# Side-chain replacements in a minibinder against a Paenibacillus NR LBD domain-containing protein

A helical surface that mixes nonpolar side chains with charged and amide groups poses a double problem: a binder must cover the hydrocarbon closely, yet compensate any polar group that it shields from water. The site considered here, on an NR LBD domain-containing protein from Paenibacillus, was a surface of this kind.

The target sequence, possibly a single domain of the protein, was: MNHSTSIDECRDNMNKLLTIQERSPIQAKCMIKMQQLAQIHMNSAARMMHPTSAYVCILFSDRALEYMLKALYMEENNYMFPPPSFTLQDVIHLTAQDSVPDLDRVMFMHTIHFLAGCNDVSFLRLMRSSQLQKILNQVDEVLLHLSNRIASHPSESYRSIFPN

The starting minibinder, 89 residues long, was: MRRKAERLVRILKLVVKLRRAFFDIFMDAFHGDPPFDEDDLERRMEEAAKELVAEYPEEYGDDDDDVEDLIMRVVRLLKKYIEEFLGLD

Co-folded model of the target and the binder:
């Protein structure tokens, strides 16, 4: 019987489990915070949903999408902390479903990010309230989708900013 | 698998470069008189995308005719979302 070897394997497995458990609680807490930050930004966008504040809504949407991507990145790579930035390749990989790229979603998120970085957004003052609401609804849908892919307690997940 | 990865890299580079070109084309149309022509916008974006593809080695373009289809899908999607953001119809 290889009893001595079995004891060493159990000790090693326990040490690995303890290490994983220490990292998992810290990782989980950070991922919950990222989802909370996404929620806060979208709640603020909903409160400022007027044509005169359309750019602010886009900024909040861009930040919310980034926070949610950070949480998903941490889960898929088993990292304790979010990355400082994303490439577009990262976004394609994170938004893919069953390894199939979602080009429509990527282009929408990219457009949000591009507009958030523009120096001159005076043209956004011409946006109508219904158009802004449609845009925020689409951001909301993306965030719900990404949040559902994160293994977390439902009370800690992103919730829609639109009443059913 | 290598072709799918190379296609994704091409999309990434194209989207980054198209972002500025599309914005410039759209702002020109926005300030024009008349301010906007959807067919002209699509044509301009297609031309800008083709110029960007020409910056890559020809071995990518000739071996994968799907690249032009993918570029046009990207152009149409960018046009779709930018028009939604600007309320142009």
């Amino acid at each position: 019987m290889n009893h001595s070897t079995s004891i060493d394997e159990c000790r090693d497995n326990m040490n690995k489990l303890l290490t994983i458990q220490e990292r998992s609680p810290i990782q989980a807490k950070c991922m919950i915070k990222m989802q909370q930050l996404a929620q806060i930004h979208m709640n603020s966008a909903a409160r400022m949903m007027h044509p005169t504040s359309a750019y602010v809504c886009i900024l909040f949407s861009d930040r919310a999408l980034e926070y949610m991507l950070k949480a998903l990145y941490m889960e898929e790579n088993n990292y304790m902390f979010p990355p400082p930035s994303f490439t577009l390749q990262d976004v394609i990989h994170l938004t893919a479903q069953d390894s199939v790229p979602d080009l429509d979603r990527v282009m929408f998120m990219h457009t949000i990010h591009f507009l958030a970085g523009c120096n001159d957004v005076s043209f956004l003052r011409l946006m109508r309230s219904s158009q802004l609401q449609k845009i925020l609804n689409q951001v909301d849908e993306v965030l719900l989708h990404l949040s559902n892919r994160i293994a977390s307690h439902p009370s800690e997940s992103y919730r829609s900013i639109f009443p059913n | 698998m290598r072709r799918k990865a190379e296609r994704l890299v091409r999309i990434l580079k194209l989207v980054v470069k198209l972002r500025r070109a599309f914005f410039d084309i759209f702002m020109d149309a926005f300030h024009g008189d008349p301010p906007f022509d959807e067919d002209d916008l699509e044509r301009r974006m297609e031309e800008a995308a083709k110029e960007l593809v020409a910056e890559y080695p020809e071995e990518y373009g000739d071996d994968d005719d799907d690249v032009e289809d993918l570029i046009m899908r990207v152009v149409r999607l960018l046009k779709k979302y930018i028009e939604e953001f600007l309320g142009l119809d």

All complexes were modeled, and every binding outcome was predicted from those models rather than measured. Each candidate carried replacements in the binder and was compared with the reference, the best design up to that point. The starting design, the first reference, could not be placed reliably on the target, so its residues had no assignable contacts.

## The binder's third helix

The first candidate combined Arg73Ala and Phe85His, removing a long cationic side chain and making an aromatic ring more polar, both in the third helix. The pair was predicted to destabilize the complex and was dropped. No dependable binding mode emerged to explain the loss.

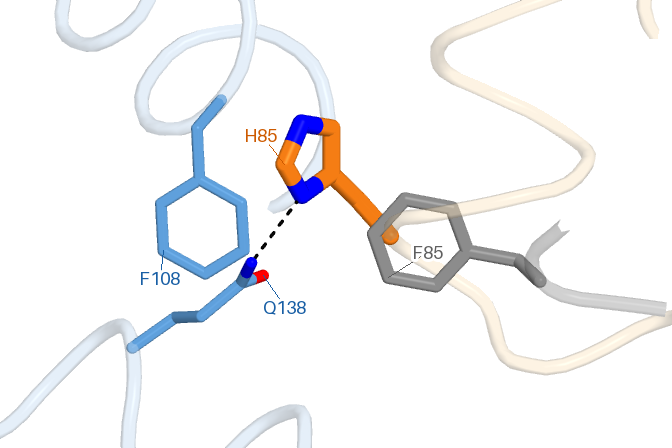
Phe85His near target Phe108 and Gln138, with the old binder laid onto the new pose, the old side chain in gray, the new in orange and target residues in blue. Only one of the repeated predictions is pictured each time, with dashes for its possible hydrogen bonds; the description keeps to bonds found in a majority of the models.

Arg73Val and Leu77Met placed a branched nonpolar residue and a flexible thioether one turn apart on the same helix. Their computed effect was roughly neutral, and the reference was retained. The binder's position remained uncertain, so this tolerance said little about the interface.

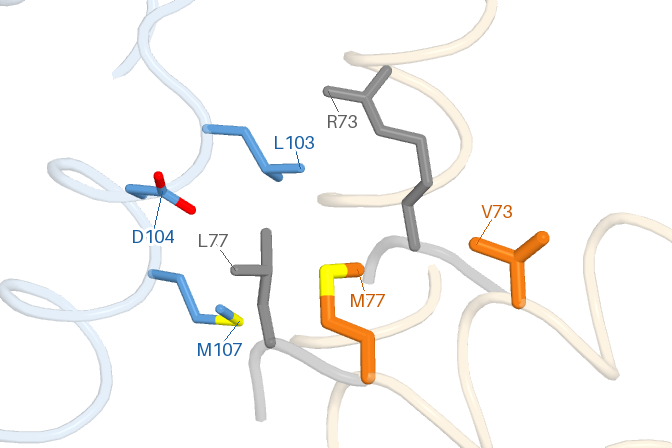
Leu77Met and Arg73Val beside target Leu103, Asp104 and Met107.

Val74Tyr and Tyr81Val in effect moved a phenol ring two turns back along the third helix. The exchange was computed to be unfavorable. Without a reliable pose, the cost of adding one ring could not be separated from that of removing the other.

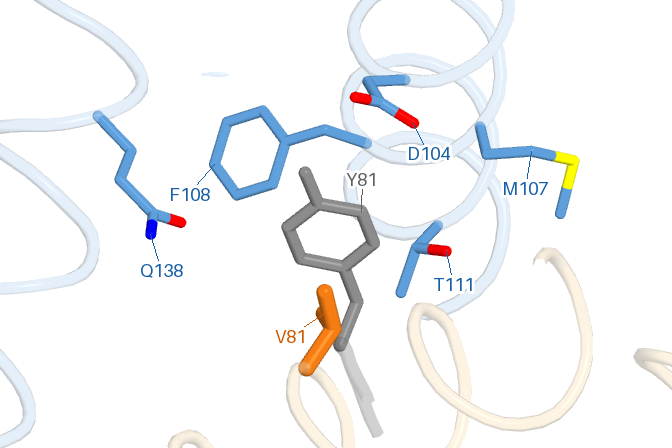
Tyr81Val with target Asp104, Met107, Phe108, Thr111 and Gln138.

## The aromatic positions of the first and third helices

The next candidate added a hydroxyl in the first helix with Phe23Tyr, shortened a third-helix side chain with Leu70Val, and restricted the terminal loop with Gly87Leu. Together these were predicted to destabilize the complex. The model was too uncertain to supply a reason.

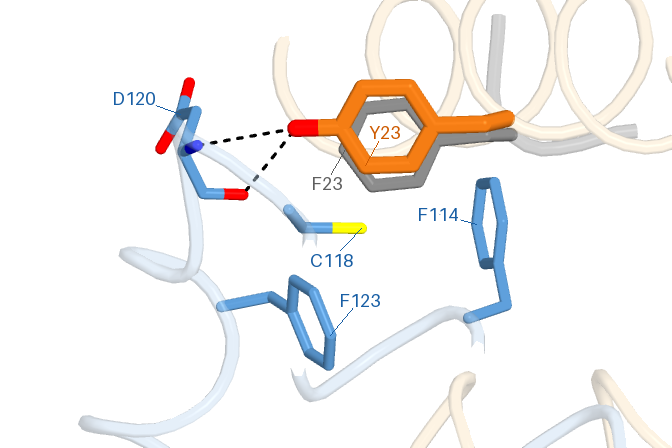
Phe23Tyr near target Phe114, Cys118, Asp120 and Phe123.

Phe30Met and Phe85Leu exchanged a ring in each of the two helices for a nonaromatic, hydrophobic side chain. The computed result was unfavorable, again with no settled orientation. Preserving nonpolar character at both positions was apparently insufficient.

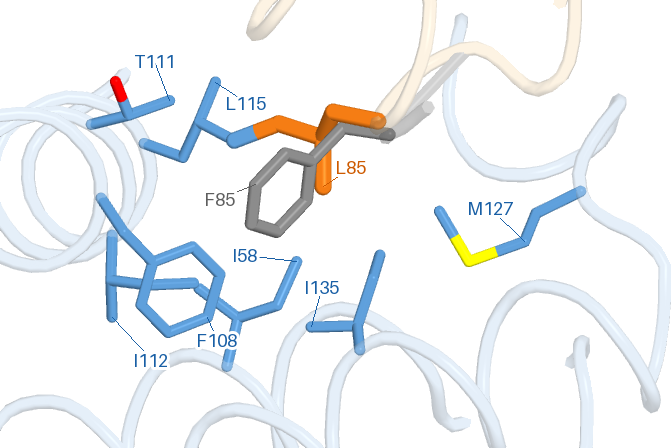
Phe85Leu among target Ile58, Phe108, Thr111, Ile112, Leu115 and Ile135.

Within the third helix, Leu77Ala cut a side chain back to a methyl group while Phe85Tyr gave a ring a polar tip. Modeling predicted a less stable complex. Lost nonpolar surface or a poorly accommodated hydroxyl could have been responsible, but no trustworthy contacts supported either explanation.

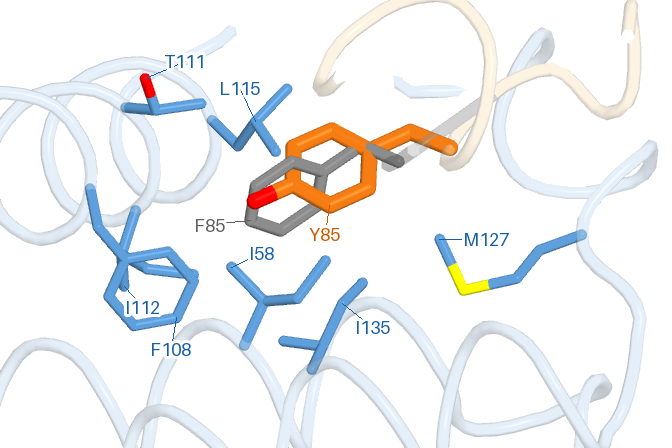
Phe85Tyr with target Phe108, Thr111, Ile112, Leu115, Met127 and Ile135.

Phe85Trp, Leu86Val and Gly87Leu rebuilt the end of the third helix and the adjoining loop around a larger ring. This combination was computed to be probably unfavorable. It gave no credible pose, and the starting design remained the reference.

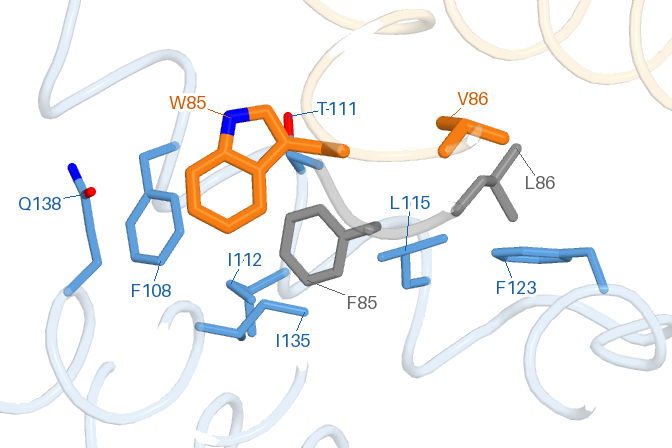
Phe85Trp and Leu86Val near target Phe108, Ile112, Leu115, Phe123 and Ile135.

Phe23Leu and Leu78Val reduced side-chain volume in the first and third helices, respectively. The prediction was that they would destabilize the complex. Smaller residues may have left gaps within the binder or against the target, although the unresolved placement left this conjectural.

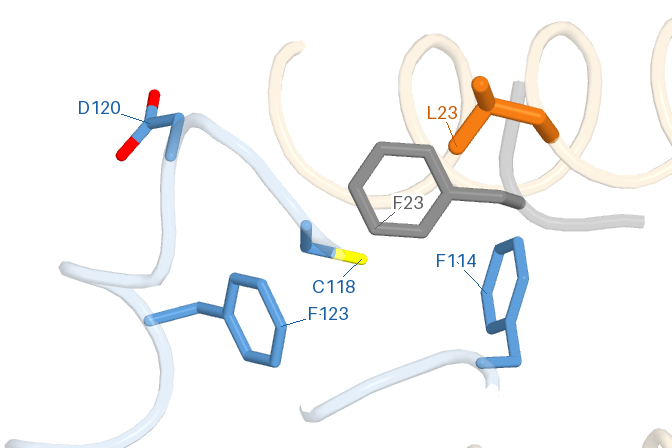
Phe23Leu beside target Phe114, Cys118, Asp120 and Phe123.

Phe23Trp enlarged the first-helix ring to an indole, and Glu84Leu exchanged a third-helix carboxylate for hydrocarbon. This pair was predicted to stabilize the complex, and the candidate became the reference.

The binder now adopted a defined pose. Its Trp23 lay against target Phe114, Leu115 and Phe123, while its Leu84 met target Lys134 and Ile135 and formed a backbone hydrogen bond with target Gln131. The broad indole plausibly covered the aromatic patch more fully than phenylalanine, tyrosine or leucine could, and leucine probably suited a neighboring isoleucine better than glutamate did. Neither replacement was tested alone, so the gain belonged to the pair.

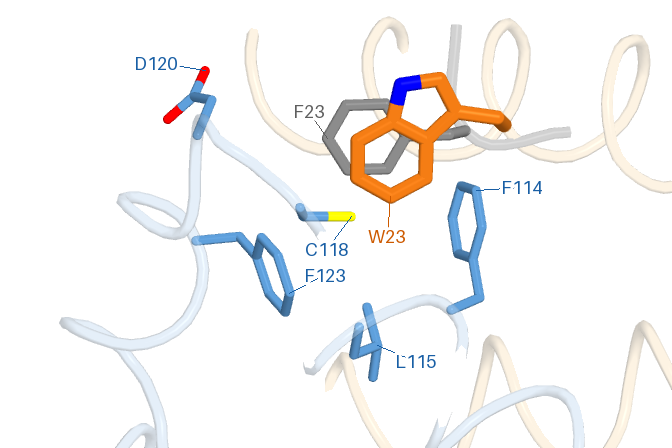
Phe23Trp with target Phe114, Leu115, Cys118, Asp120 and Phe123.

## The nonpolar patch around target Ile112

Phe85Tyr and Leu86Lys were then introduced together. In the reference, binder Phe85 contacted target Ile58, Thr111, Ile112, Leu115 and Ile135 and made a backbone hydrogen bond to target Gln131, which binder Leu86 only grazed. The replacements were computed to be strongly unfavorable and were discarded. The defined pose was lost, perhaps because a hydroxyl was costly to bury among mostly aliphatic neighbors, though the new lysine charge may also have contributed.

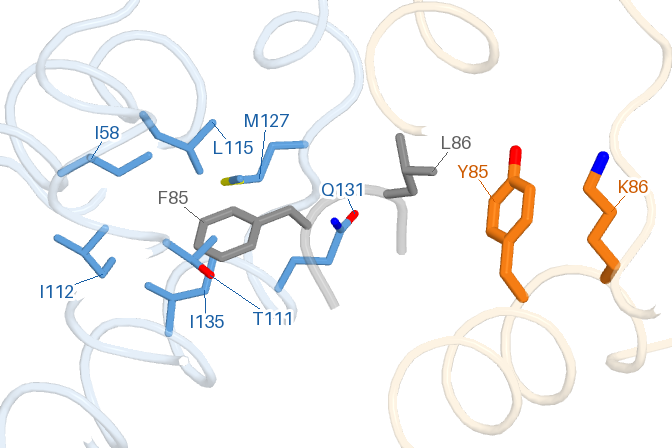
Phe85Tyr and Leu86Lys, laid onto the earlier design's pose, near target Ile58, Ile112, Leu115, Gln131 and Ile135.

Another candidate carried Leu12Ile, Phe30His and Phe85Met. In the binder's first helix, Leu12 had touched target Leu88 and Phe30 had touched target Leu126, while binder Phe85 occupied the patch just described. Predicted to stabilize the complex, all three replacements passed into a new reference.

Binder Met85 retained target Thr111, Ile112, Leu115 and Ile135 and gained Phe108, giving up Ile58 and the bond to Gln131. Binder Ile12 now met target Ile92 and Leu103, whereas His30 had no persistent partner. Nearby, binder Val9 took over from Leu8 against target Ile92, binder Lys13 hydrogen-bonded to target Gln89, and binder Val16 reached target Leu88. These shifts suggested that the first helix had reseated. Unbranched methionine may also have conformed to its patch better than rigid rings or branched leucine, but its share of the gain was not isolated.

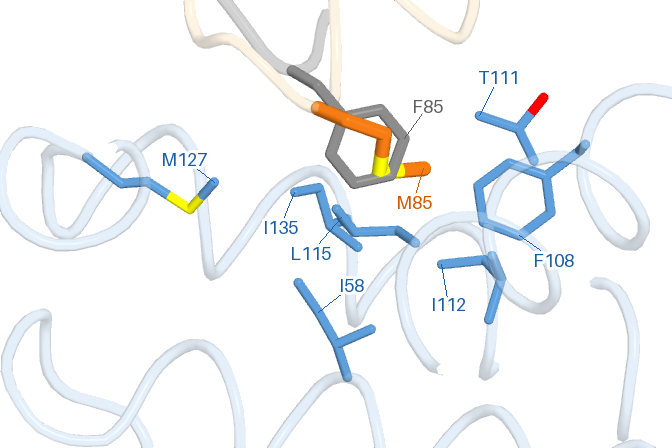
Phe85Met among target Ile58, Phe108, Thr111, Ile112, Leu115 and Ile135.

## The target helix from Leu103 to Phe114

Leu77Tyr and Tyr81Phe altered adjacent turns of the third helix. Binder Leu77 had rested on target Leu103, Asp104 and Met107. Binder Tyr81 had lain across target Asp104, Met107, Phe108 and Thr111, hydrogen-bonding to Asp104 and Gln138. A large destabilization was predicted, and the binder could no longer be positioned reliably. Phenylalanine lacked the hydroxyl for those bonds, and tyrosine at position 77 may have crowded the target helix; either could account for the result.

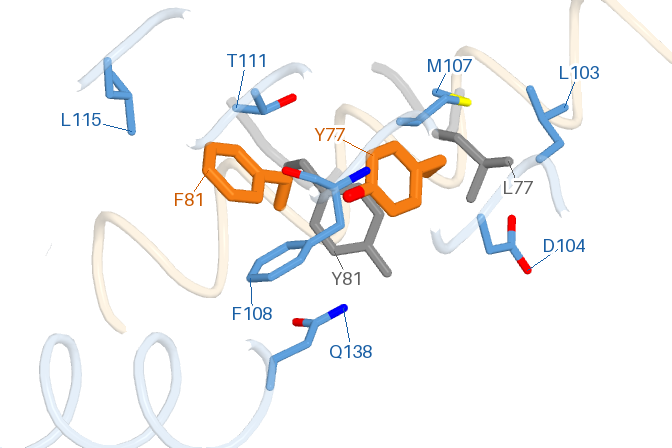
Tyr81Phe and Leu77Tyr with target Leu103, Asp104, Met107, Phe108, Thr111 and Gln138.

Arg19Asn and Arg73Gly removed two binder arginines, the former lying against target His110 and Phe114 and the latter against target Leu103. The change was computed to be highly unfavorable and left no clear binding mode. Asparagine was probably too short to reach the two rings, and glycine may have loosened the third helix.

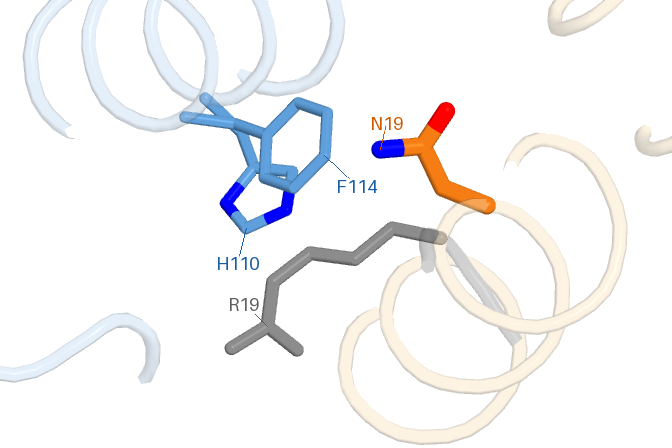
Arg19Asn, laid onto the earlier design's pose, beside target His110 and Phe114.

Tyr81Leu removed the phenol that bonded to target Asp104 and Gln138, while Leu84Gln put an amide where leucine had contacted target Ile135. These replacements were predicted to destabilize the complex severely, and the reference stood. No new contacts could be assigned. The likely costs were the loss of ring packing and hydrogen bonding at position 81 and a poorer nonpolar match at position 84.

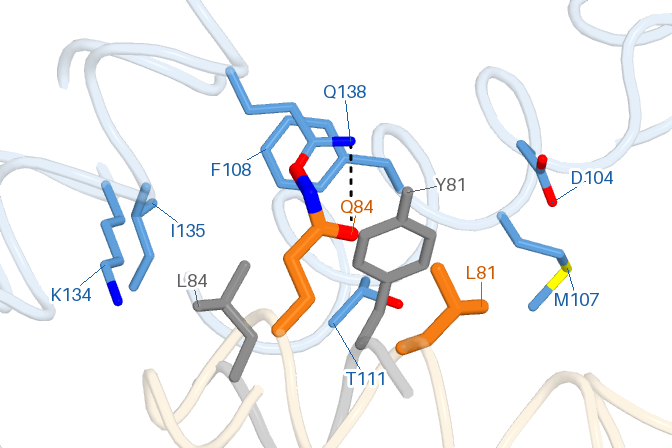
Tyr81Leu and Leu84Gln near target Asp104, Met107, Phe108, Lys134, Ile135 and Gln138.

## The rim of the interface and the surface around target Asp104

Leu8Ile and His30Glu lay toward opposite ends of the first helix. Binder Leu8 had contacted Pro101 in a target loop, and binder His30 had made no lasting contact. The pair was computed to be favorable, and this candidate became the reference. Binder Ile8 only brushed target Pro101 and binder Glu30 found no steady partner, although binder Val9 gained a contact with target Gln89. These modest differences did not clearly explain the improvement.

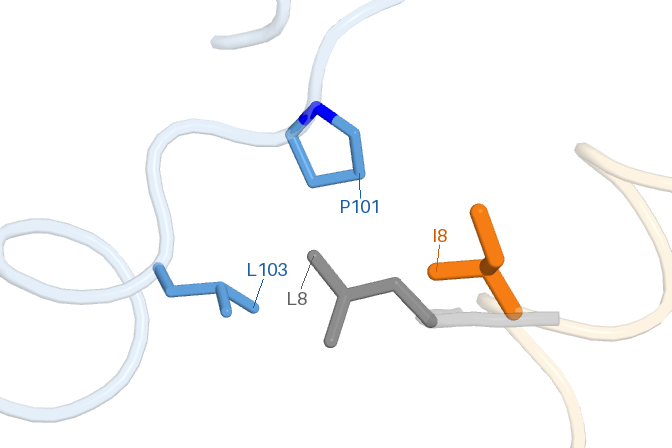
Leu8Ile beside target Pro101 and Leu103.

Met27Val shortened a first-helix side chain that had touched target Phe123, and Leu77Pro replaced the leucine resting on target Leu103, Asp104 and Met107. The complex was predicted to be greatly destabilized, and its geometry became uncertain. Proline, which lacks a backbone amide hydrogen, probably disrupted the third helix, while valine may have fallen short of the target ring.

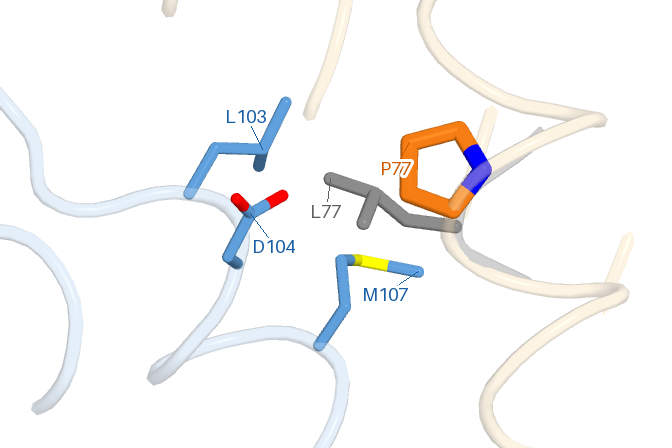
Leu77Pro with target Leu103, Asp104 and Met107.

Glu68Gln neutralized a third-helix residue with no consistent target contact. It was paired with Tyr81Ile, at a position that in this reference hydrogen-bonded to target Asp104 and also covered target Met107, Phe108 and Thr111. The computed effect was strongly unfavorable, with no reliable pose, and neither replacement was kept. Loss of the tyrosine seemed the likelier cause, given the other results at position 81, though an effect of the altered charge was not excluded.

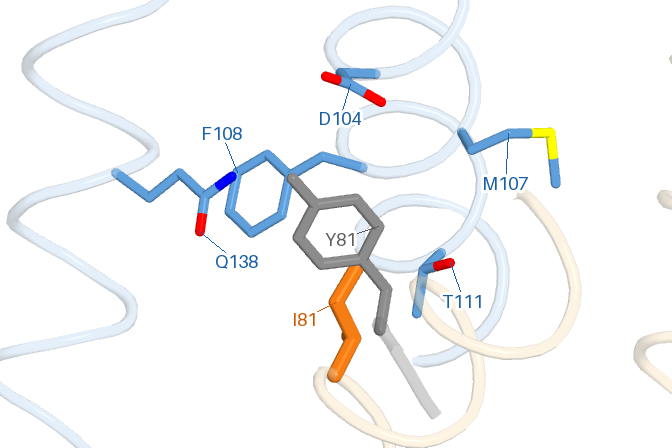
Tyr81Ile near target Asp104, Met107, Phe108, Thr111 and Gln138.

## The interface as a whole

The best design was the reference established by Leu8Ile and His30Glu. Relative to the start it carried Leu8Ile, Leu12Ile, Phe23Trp, Phe30Glu, Glu84Leu and Phe85Met. Its complex was computed to be far more favorable, and its interface was modeled with confidence.

Its sequence was: MRRKAERIVRIIKLVVKLRRAFWDIFMDAEHGDPPFDEDDLERRMEEAAKELVAEYPEEYGDDDDDVEDLIMRVVRLLKKYIELMLGLD

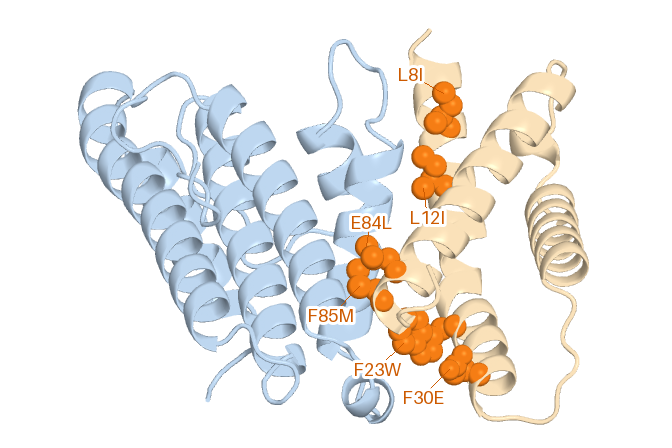
The final complex, with the target in pale blue, the binder in pale orange and side chains that differ from the start as orange spheres.

The predictions favored two binder helices presenting a mostly nonpolar face with a few matched polar groups. On the first helix, this meant a broad aromatic residue, Trp23, against target Phe114, Leu115 and Phe123. Long side chains flanked it, with binder Met27 reaching target Phe123, binder Arg19 and Arg20 lying against target Phe114, and Arg19 also hydrogen-bonding to target His110. The branched binder residues Val9, Ile12 and Val16 covered the region of target Leu88, Ile92 and Leu103, beside a hydrogen bond from binder Lys13 to target Gln89.

On the third helix, the favored arrangement set aliphatic residues at positions 74, 77 and 78 around target Met107, leucine at 84 against target Ile135, and flexible methionine at 85 in the patch around target Ile112. Target Asp104 received a salt bridge from binder Lys80 and a hydrogen bond from binder Tyr81, and every candidate lacking that tyrosine was computed to be unfavorable.

Because replacements always came in groups, these individual preferences remained inferences. Within that limit, the predictions argued against removing the binder's phenol at 81, placing polar side chains at 84 to 86, shortening residues 19, 23 or 27, using alanine or tyrosine at 77, and introducing glycine or proline into the third helix.